# Fitting an antibody to a charged patch on a Rothia DUF2218 protein

Lysine and arginine pose a double problem for a binder: their charged tips need polar partners, while their long stems favor nonpolar company. This site on a DUF2218 domain-containing protein from Rothia presented both, mixed with acidic and hydrophobic residues across helices, a strand and loops.

Target sequence: MSDYPAPETLHHTSRAVVETSRPQRYVKQMVSHMGRKIPIEQIPGGHRLTFNRDNVFRGYADLLVDDAQDDAARLLLLAYGTDAQNLTAVERALGNHLERFGEREGLKVNFS

Starting antibody Fv: VH: QVQLVQSGAEVKKPGSSVKVSCKASGYTSTTPYIHWVRQAPGQGLEWMGWINTDDGDTQYNEKFKGRVTITADKSTSTAYMELSSLRSEDTAVYYCARSGLDGDYWGQGTTVTVSS VL: DIQMTQSPSSLSASVGDRVTITCKASQNIRTFLAWYQQKPGKAPKSLISSFGYLASGVPSRFSGSGSGTDFTLTISSLQPEDFATYFCQQDYDDPLTFGQGTKVEIK

A model of the two together, with the target as the first chain:
């Protein structure tokens, strides 16, 4: 049982949709690299990252794969922050990692 | 609070081995990864490798390939680093760290002195 | 392996000075750089994570900037407790590597 607030209680949220033919590959890369630094758990449809670092809880991120359309697969990034500044911090961590792994494909991550 | 407590200082002869322990307590664990980093006197920090305590997977710095073995005992929440074929250049403080190398969960360090 | 080169290797400054320490990577590491402070006889302490986060309890006078290959740690107004050695560390690719360190001494 988590000692942190449930994600639905966090009111600072945003999302990014990244279209790619390789959503599972990028999820694996993000989980492998970021999982060395922050807790990651499996959830339905993907993974949840808990941004609790240096005893500062900032929020969560959900990495979800949506491949219901064979030729329109995509990676959904859901960001949750305890405040607007922490939401921005979560968004930057997600964007920096996915853009690193997706550099050859030219991936850009925009949260809204 | 997570604390990492390391075993005590050791004096070793060249050619021998040393095994340093790192016991974790305070179970608000953030990741299963434990890193080992060393620092020779007056020198910088050198990453040796990590272990994923959930599945036993390891990664080593190629500089130490063949001489370093990192293990973990989940039942005692203890990780171990064993360095073999010791030489004087291995004289250093050895640290364990959790949650990457970013610092909040570092052991106190274990001084290993290799001298004839 | 990615080499991290810090400069200067040491510096002397007065309380209240603005101090800058540079770190150069041998290849593009994007933003994946962390900064540590180490005082004599102590384990390193995180200042700025590779996510770009200032660690808990670190004063706002510490800031990091840069991307690609050139990075800077800035202490905007040096305090007596900032006497220490500072290290950068890349978190882009294995093996993880550190800069050689910059020793900050108070005049």
């Amino acid at each position: 049982m988590s000692d942190y607030p449930a994600p639905e209680t966090l009111h600072h949220t945003s999302r990014a949709v990244v279209e790619t033919s390789r959503p599972q590959r990028y999820v694996k890369q993000m989980v492998s690299h970021m999982g060395r630094k922050i807790p990651i758990e499996q959830i339905p449809g993907g993974h949840r990252l808990t941004f609790n670092r240096d005893n500062v809880f900032r929020g969560y991120a959900d990495l979800l794969v949506d491949d219901a359309q064979d030729d329109a697969a995509r990676l959904l990034l859901l960001a949750y922050g305890t405040d607007a500044q922490n939401l921005t911090a979560v968004e930057r961590a997600l964007g920096n990692h996915l853009e690193r792994f997706g550099e050859r494909e030219g991936l850009k991550v925009n949260f809204s | 609070q997570v604390q990492l407590v390391q075993s005590g200082a050791e004096v070793k002869k060249p050619g021998s081995s040393v095994k340093v322990s790192c016991k974790a307590s305070g179970y608000t664990s953030t990741t299963p990864y434990i890193h080992w980093v060393r620092q020779a006197p007056g020198q910088g920090l050198e990453w040796m490798g990590w272990i994923n305590t959930d599945d036993g997977d390891t990664q080593y710095n190629e500089k130490f390939k063949g001489r370093v073995t990192i293990t973990a005992d989940k039942s005692t929440s203890t990780a171990y680093m064993e360095l073999s074929s010791l030489r004087s250049e291995d004289t250093a403080v050895y640290y364990c760290a959790r949650s990457g190398l970013d610092g909040d969960y570092w052991g106190q360090g274990t001084t290993v002195t290799v001298s004839s | 392996d990615i080499q991290m080169t810090q400069s200067p290797s040491s510096l002397s400054a007065s309380v209240g000075d603005r101090v800058t320490i540079t770190c150069k990577a041998s290849q593009n590491i994007r933003t994946f750089l962390a900064w540590y402070q180490q005082k004599p006889g102590k384990a390193p302490k995180s200042l700025i994570s590779s996510f770009g986060y200032l660690a808990s309890g670190v004063p706002s006078r510490f800031s990091g900037s840069g991307s690609g290959t050139d990075f800077t740690l800035t202490i905007s107004s040096l305090q007596p407790e900032d006497f220490a050695t500072y290290f950068c560390q890349q978190d882009y690719d294995d093996p993880l590597t550190f800069g050689q360190g910059t020793k900050v001494e108070i005049k």

Numbering runs sequentially along each chain. All structures and outcomes here were computed, and none was checked by experiment. Each round was compared with the incumbent, the best design up to that point.

## The surface around target Lys37

Round 1, light-chain Thr31Ser + Phe51Glu, was predicted to destabilize the complex severely. In CDR-L1, Thr31 had only grazed target Asn96, but Phe51 in CDR-L2 had rested against target Met34, Lys37, Ile38, Ala93 and His97. A carboxylate may have suited that largely nonpolar patch poorly, though the variant had no reliable pose to inspect.

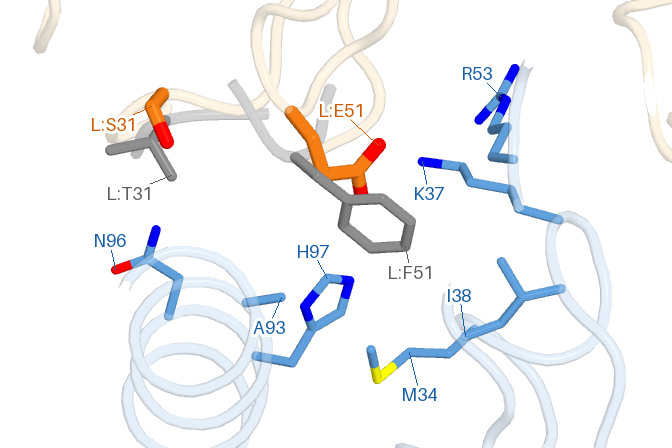
Light-chain Phe51Glu + Thr31Ser near target Met34, Lys37 and Asn96, with old side chains gray, new ones orange and target residues blue. Dashes in these pictures mark polar contacts in a single prediction; the text follows the consensus of the predictions, so the two can differ.

In round 2, heavy-chain Thr30Val + Thr31Gly improved predicted binding and became the incumbent. In CDR-H1, Val30 remained peripheral, while Gly31 traded threonine's packing on target Arg36, Lys37 and Ile38 for a backbone-to-backbone hydrogen bond with Lys37. Removing the side chain may have let the backbones approach.

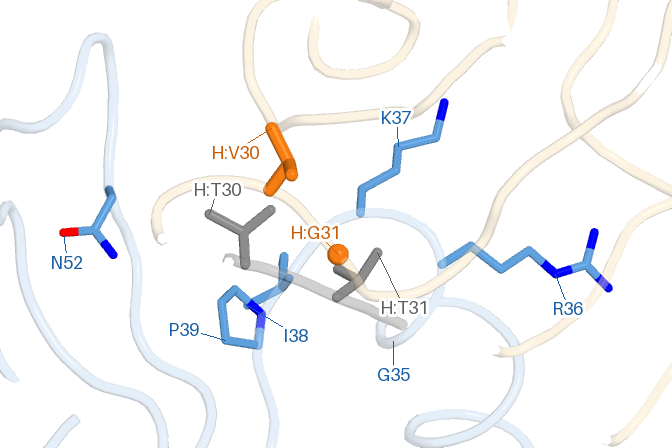
Heavy-chain Thr31Gly + Thr30Val beside target Arg36, Lys37, Ile38 and Pro39.

Round 3 combined heavy-chain Ser99Gln + light-chain Phe32Asp, and the predicted effect was strongly negative. Ser99 in CDR-H3 had touched target Lys37, and Phe32 in CDR-L1 had lain against target His33, His97 and Arg100. No dependable pose emerged; plausibly, a small acid could not replace the ring's broad surface.

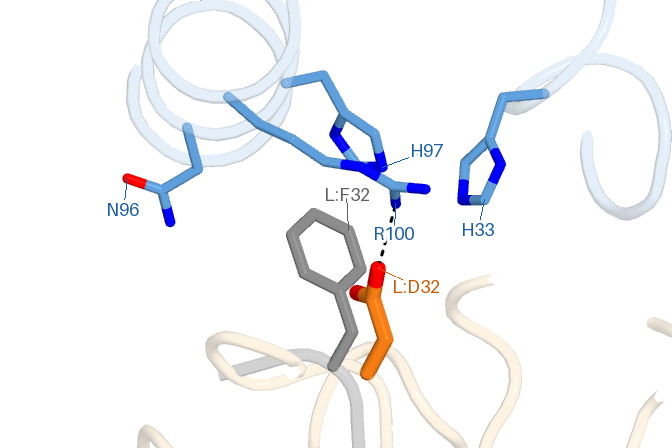
Light-chain Phe32Asp with target His33, Asn96, His97 and Arg100.

For round 4, heavy-chain Ser29Asn + light-chain Arg30Leu + Phe32Gly + Asp91Glu, predicted binding fell sharply. Ser29 had been marginal, but Arg30 had formed a salt bridge with target Glu103, as had Asp91 in CDR-L3 with target Lys37. The model could not place this variant with confidence. Stripping both charge and ring from CDR-L1 was a likely cause.

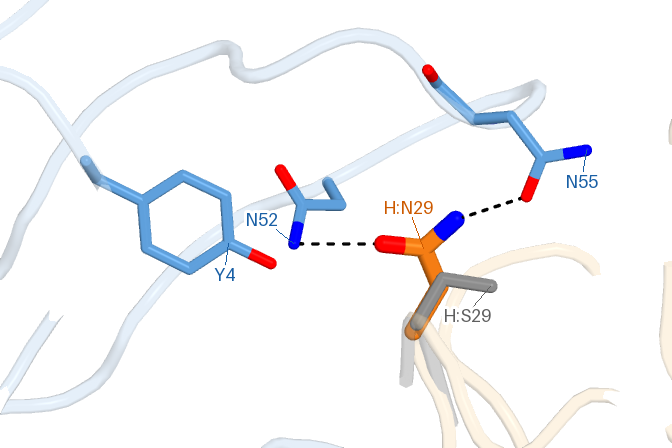
Heavy-chain Ser29Asn near target Tyr4, Asn52 and Asn55.

## The heavy-chain loops and the target's Gly35 to Pro39 stretch

Heavy-chain Val30Ile + Tyr33Lys, round 5, was predicted to weaken binding greatly. Val30 had made little contact, whereas Tyr33 in CDR-H1 had covered target Gly35 and Arg36. The pose became uncertain, perhaps because lysine brought positive charge toward an arginine and offered no flat face.

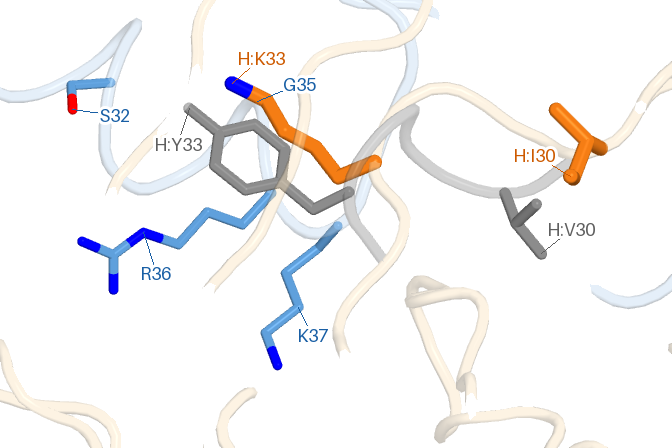
Heavy-chain Tyr33Lys + Val30Ile by target Ser32, Gly35, Arg36 and Lys37.

Round 6 tried heavy-chain Ser29Pro + Gly31Phe + Tyr33Ser + light-chain Asp91Leu, with a large predicted loss of stability. This removed the tyrosine ring and the acid paired with target Lys37, and added bulk where glycine had bonded to that lysine's backbone. Without a trustworthy pose, the blame could not be divided.

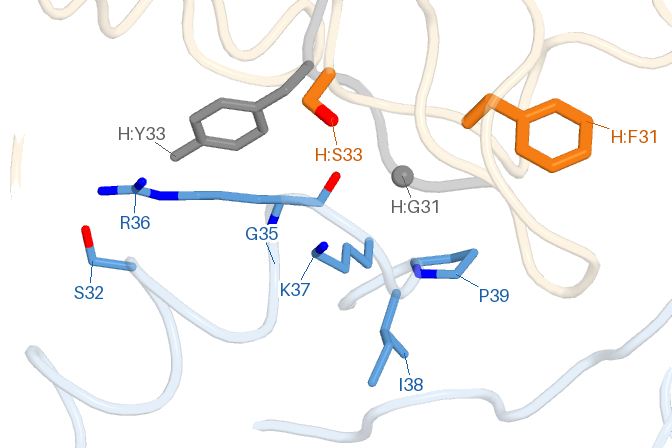
Heavy-chain Tyr33Ser + Gly31Phe, overlaid on the incumbent's pose, near target Gly35, Arg36 and Lys37.

With heavy-chain Gly31Val + Ser99Ile in round 7, predicted binding was reduced. Val31 packed against target Lys37, Ile38 and Pro39 in place of the backbone hydrogen bond, while Ile99 only brushed the lysine that serine had packed against. Light-chain Ser56 also lost a hydrogen bond to target Asp54. New contacts elsewhere apparently did not compensate.

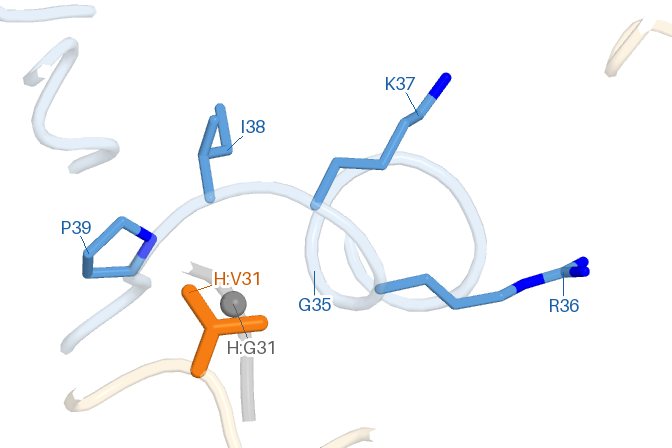
Heavy-chain Gly31Val beside target Lys37, Ile38 and Pro39.

Round 8, heavy-chain Leu101Arg + light-chain Ser50Ala, had a heavily negative predicted effect. Ser50 in CDR-L2 had hardly reached target Lys37, but Leu101 in CDR-H3 had nestled against target Ile38, Phe51 and Arg53. No credible pose was found; arginine probably fitted badly between hydrophobic residues and another positive charge.

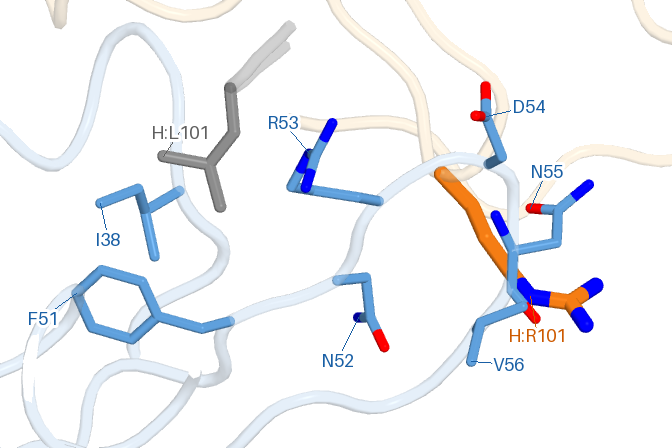
Heavy-chain Leu101Arg, superimposed on the incumbent's pose, with target Ile38, Phe51 and Arg53.

## CDR-H3 and the light-chain contacts

Round 9 brought heavy-chain Val30Thr + Ser99Gln + Gly100His + light-chain Asp91Glu, which was predicted to strengthen binding and was carried forward. Gln99 shifted its position's contact from target Lys37 to Arg36, while Thr30 and His100 touched only lightly. Glu91 kept both the Lys37 salt bridge and a backbone hydrogen bond to target His33.

Nearby, heavy-chain Asp102 gained a hydrogen bond to the backbone of target Asp54, and light-chain Phe51 and Tyr53 added packing on target Met34 and Ala89, respectively. No single mutation could be credited, but the presence of Gln99 and Glu91 here strengthened the suspicion that CDR-L1 explained rounds 3 and 4.

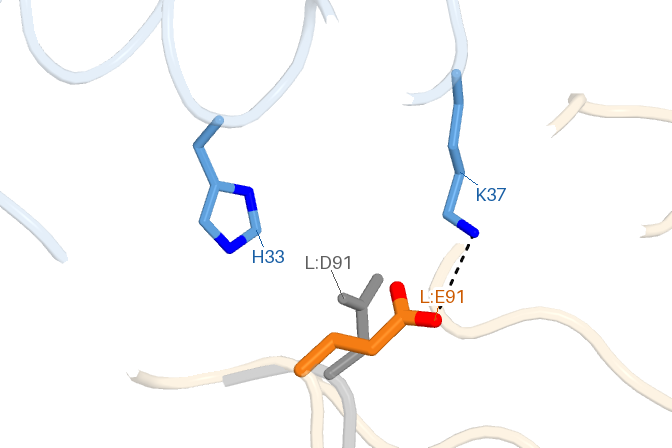
Light-chain Asp91Glu with target His33 and Lys37.

In round 10, light-chain Phe32Leu + Ser50Val was predicted to destabilize the complex substantially. Phe32 had spanned target His33, Asn96, His97 and Arg100, while Ser50 had sat at the edge of target Lys37. The pose was unresolved, so either the lost ring or crowding by valine could have been responsible.

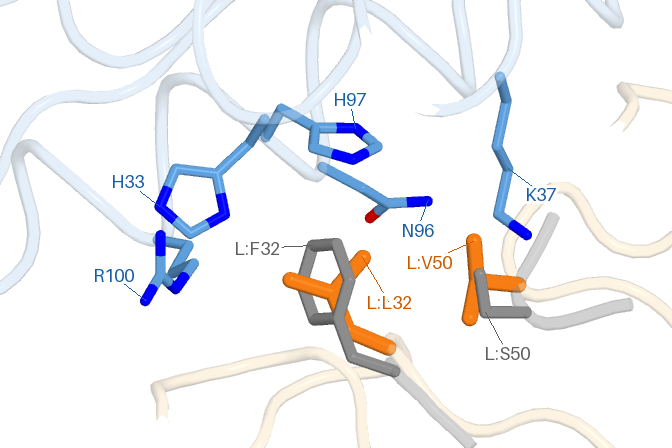
Light-chain Phe32Leu + Ser50Val near target His33, Lys37, His97 and Arg100.

Heavy-chain Ser29Phe + Gln99Ser + His100Asp + Leu101Glu made up round 11, and predicted binding dropped steeply. Phe29 found no lasting contact, Ser99 returned to target Lys37, and Asp100 made a backbone hydrogen bond to that lysine. Glu101 retained target Phe51 and Arg53 but lost Ile38, and the hydrogen bond from heavy-chain Asp102 to target Asp54 disappeared. Extra acids in an already acidic loop may have been costly.

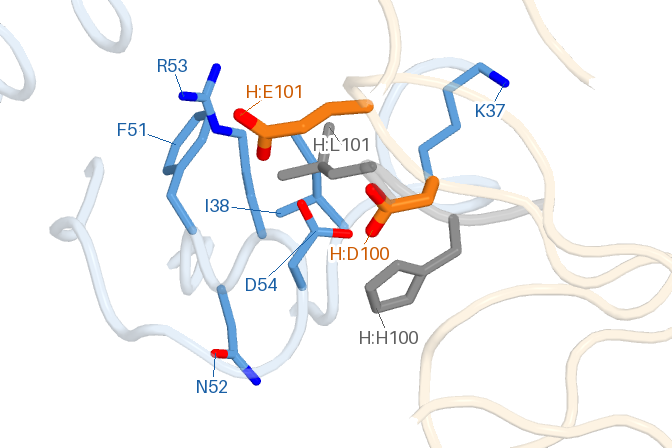
Heavy-chain Leu101Glu + His100Asp among target Lys37, Ile38, Phe51 and Arg53.

Round 12 paired heavy-chain Asp102Gln + light-chain Tyr92Glu; the predicted effect was markedly negative, with no convincing pose. Asp102 had packed on target Arg53 and bonded to Asp54's backbone despite the two acids' like charge. Tyr92 in CDR-L3 had leaned on target Arg100 and hydrogen-bonded to Glu103, which a glutamate might instead repel.

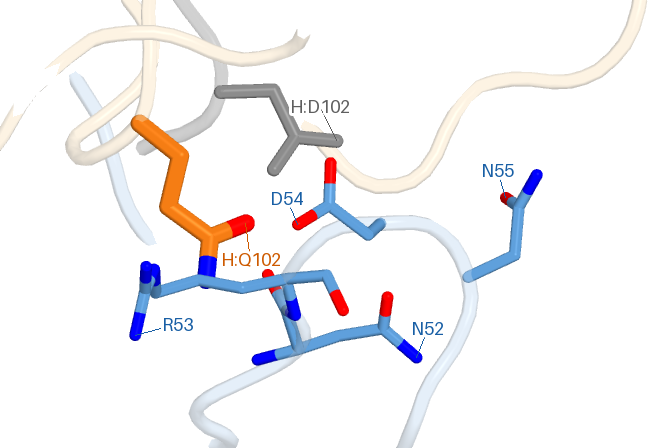
Heavy-chain Asp102Gln, placed on the incumbent's pose, near target Arg53 and Asp54.

## The target helix carrying His97 and Arg100

Predicted binding was much reduced in round 13 by heavy-chain Ser29Ala + light-chain Phe32Leu. Position 29 stayed peripheral. Leu32 kept contact with target Arg100 but lost His33, Asn96 and His97, suggesting that hydrophobicity could not substitute for the ring's shape and reach.

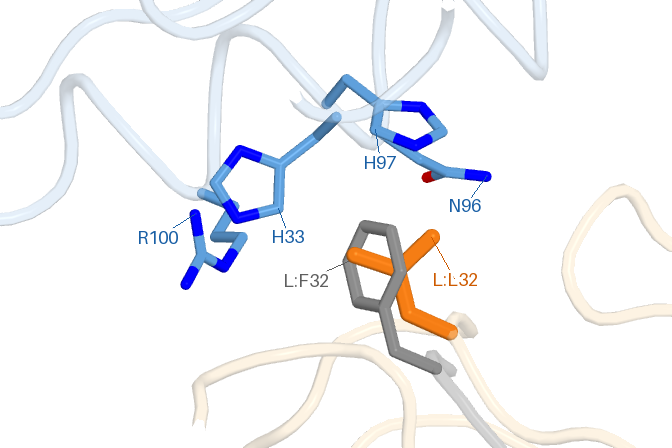
Light-chain Phe32Leu facing target His33, Asn96, His97 and Arg100.

Round 14, heavy-chain His35Tyr + light-chain Arg30His + Phe32Tyr + Tyr53Gly, was predicted to weaken binding drastically. His35 had skimmed target Arg36, Arg30 had paired with target Glu99 and Glu103, and Tyr53 had packed on target Arg53 and Ala89. With so much altered and no reliable pose, tyrosine's fit at position 32 remained an open question.

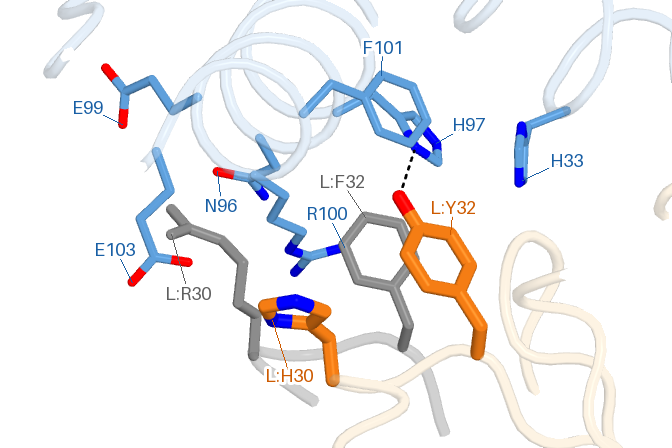
Light-chain Phe32Tyr + Arg30His near target His33, Glu99, Arg100 and Glu103.

Heavy-chain Tyr27Ser + light-chain Tyr92Pro, in round 15, carried a large predicted penalty. Neither residue at position 27 engaged the target consistently. Pro92 still touched target Arg100 but lacked tyrosine's hydrogen bonds to Arg100 and Glu103. Light-chain Arg30 also lost its Glu103 salt bridge, hinting that the tyrosine supported its neighbors.

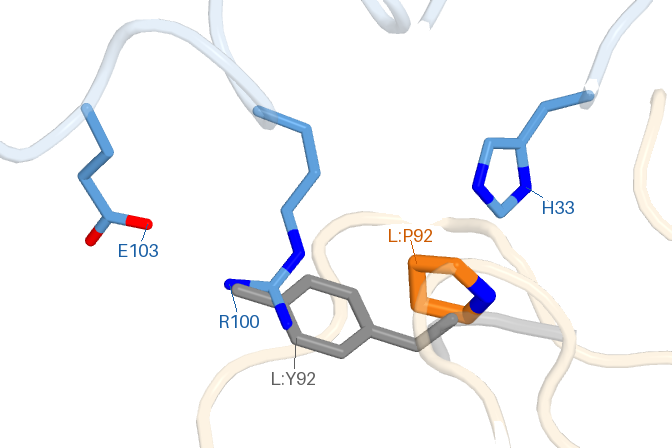
Light-chain Tyr92Pro with target His33, Arg100 and Glu103.

## The patch around target Met34 and Ile38

Round 16 introduced heavy-chain Gln99Ser + His100Asp + light-chain Phe51Asp + Glu91Asp and was predicted to destabilize the complex badly. Asp51 exchanged the ring's broad packing for a salt bridge with target Arg53, and Asp91 switched from target Lys37 to Arg36. Ser99 and Asp100 lay by Lys37, while heavy-chain Trp50 lost Arg36. The new ion pairs apparently did not offset the lost packing.

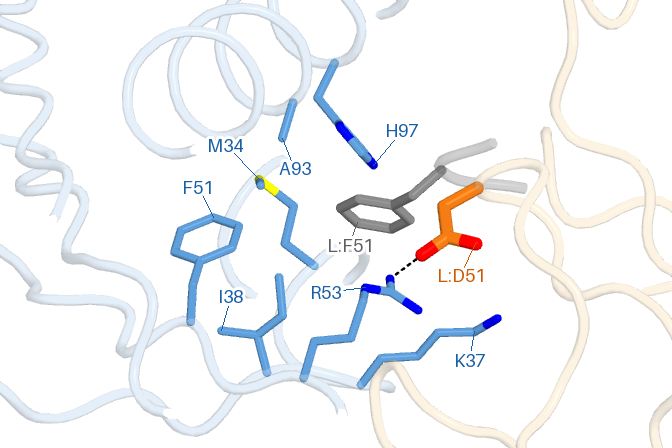
Light-chain Phe51Asp among target Met34, Lys37, Ile38 and Arg53.

After heavy-chain His100Thr + Leu101Gln + light-chain Phe51Asp + Glu91Asp in round 17, predicted binding was essentially unchanged, and the incumbent stayed. Thr100 and Asp51 only grazed target Lys37, but Asp91 held that salt bridge. Gln101 packed on target Ile38 and Phe51 while hydrogen-bonding to the backbone of target Thr50 and Asn52, possibly compensating for the missing ring. Since round 16 shared both light-chain mutations, the difference between them traced to CDR-H3.

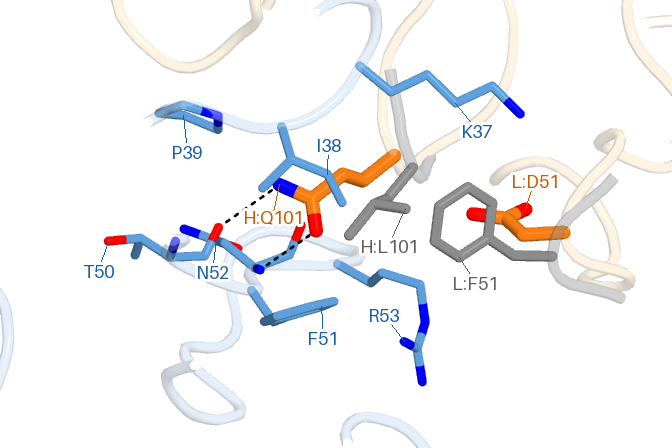
Heavy-chain Leu101Gln + light-chain Phe51Asp near target Lys37, Ile38, Thr50, Phe51 and Asn52.

Round 18, heavy-chain Gly31Thr + light-chain Phe51Tyr, was predicted to stabilize the complex and replaced the incumbent. Glycine's contacts had by then become faint, whereas Thr31 packed on target Lys37, Ile38 and Pro39. Tyr51 preserved phenylalanine's contacts, with no evident role for its hydroxyl. Heavy-chain Leu101 gained a backbone hydrogen bond with Lys37, although Gln99 left Arg36. The two mutations' contributions could not be separated.

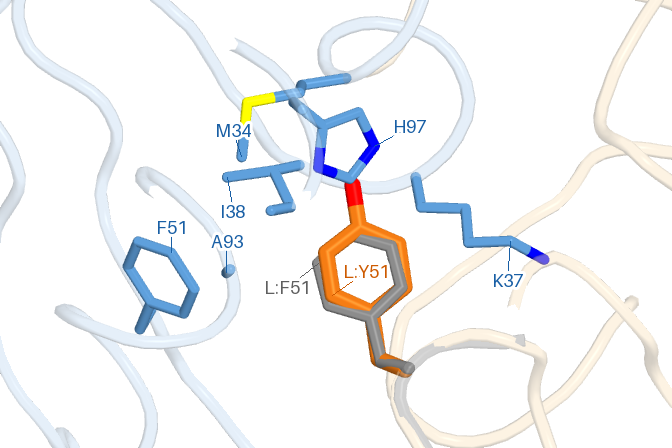
Light-chain Phe51Tyr against target Met34, Lys37, Ile38, Ala93 and His97.

## What this target wants

The round 18 design was the best overall, with a confidently modelled interface and far stronger predicted binding than the start. Both CDR-H1 threonines had returned, leaving heavy-chain Ser99Gln + Gly100His and light-chain Phe51Tyr + Asp91Glu as the net changes.

Final design: VH: QVQLVQSGAEVKKPGSSVKVSCKASGYTSTTPYIHWVRQAPGQGLEWMGWINTDDGDTQYNEKFKGRVTITADKSTSTAYMELSSLRSEDTAVYYCARQHLDGDYWGQGTTVTVSS VL: DIQMTQSPSSLSASVGDRVTITCKASQNIRTFLAWYQQKPGKAPKSLISSYGYLASGVPSRFSGSGSGTDFTLTISSLQPEDFATYFCQQEYDDPLTFGQGTKVEIK

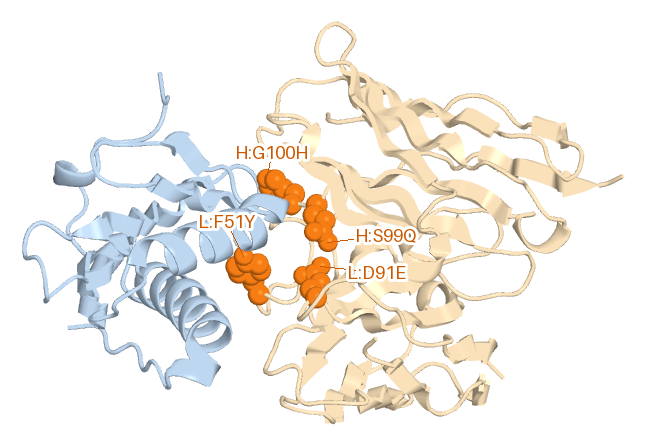
The final complex, with the target pale blue, the binder pale orange and side chains differing from the start as orange spheres.

The predictions favored charge partners in specific places: light-chain Glu91 and heavy-chain Asp104 for target Lys37, light-chain Asp94 for Arg36, light-chain Asp93 for Arg100, and light-chain Arg30 for Glu103. They also favored rings along the basic side chains, with heavy-chain Tyr33 and Trp50 on target Arg36, and light-chain Phe32 and Tyr92 on target Arg100.

The best designs covered target Met34 and Ile38 with an aromatic at light-chain 51, although aspartate was tolerated alongside one altered CDR-H3. Heavy-chain 101 suited an uncharged residue, leucine or possibly glutamine, and heavy-chain 31 took glycine or threonine depending on context.

Although the mutations always came in groups, the predictions argued against replacing light-chain Phe32, Tyr92 or heavy-chain Tyr33, putting a charge at heavy-chain 101, or adding acids to CDR-H3 simply because the neighboring target residues were basic.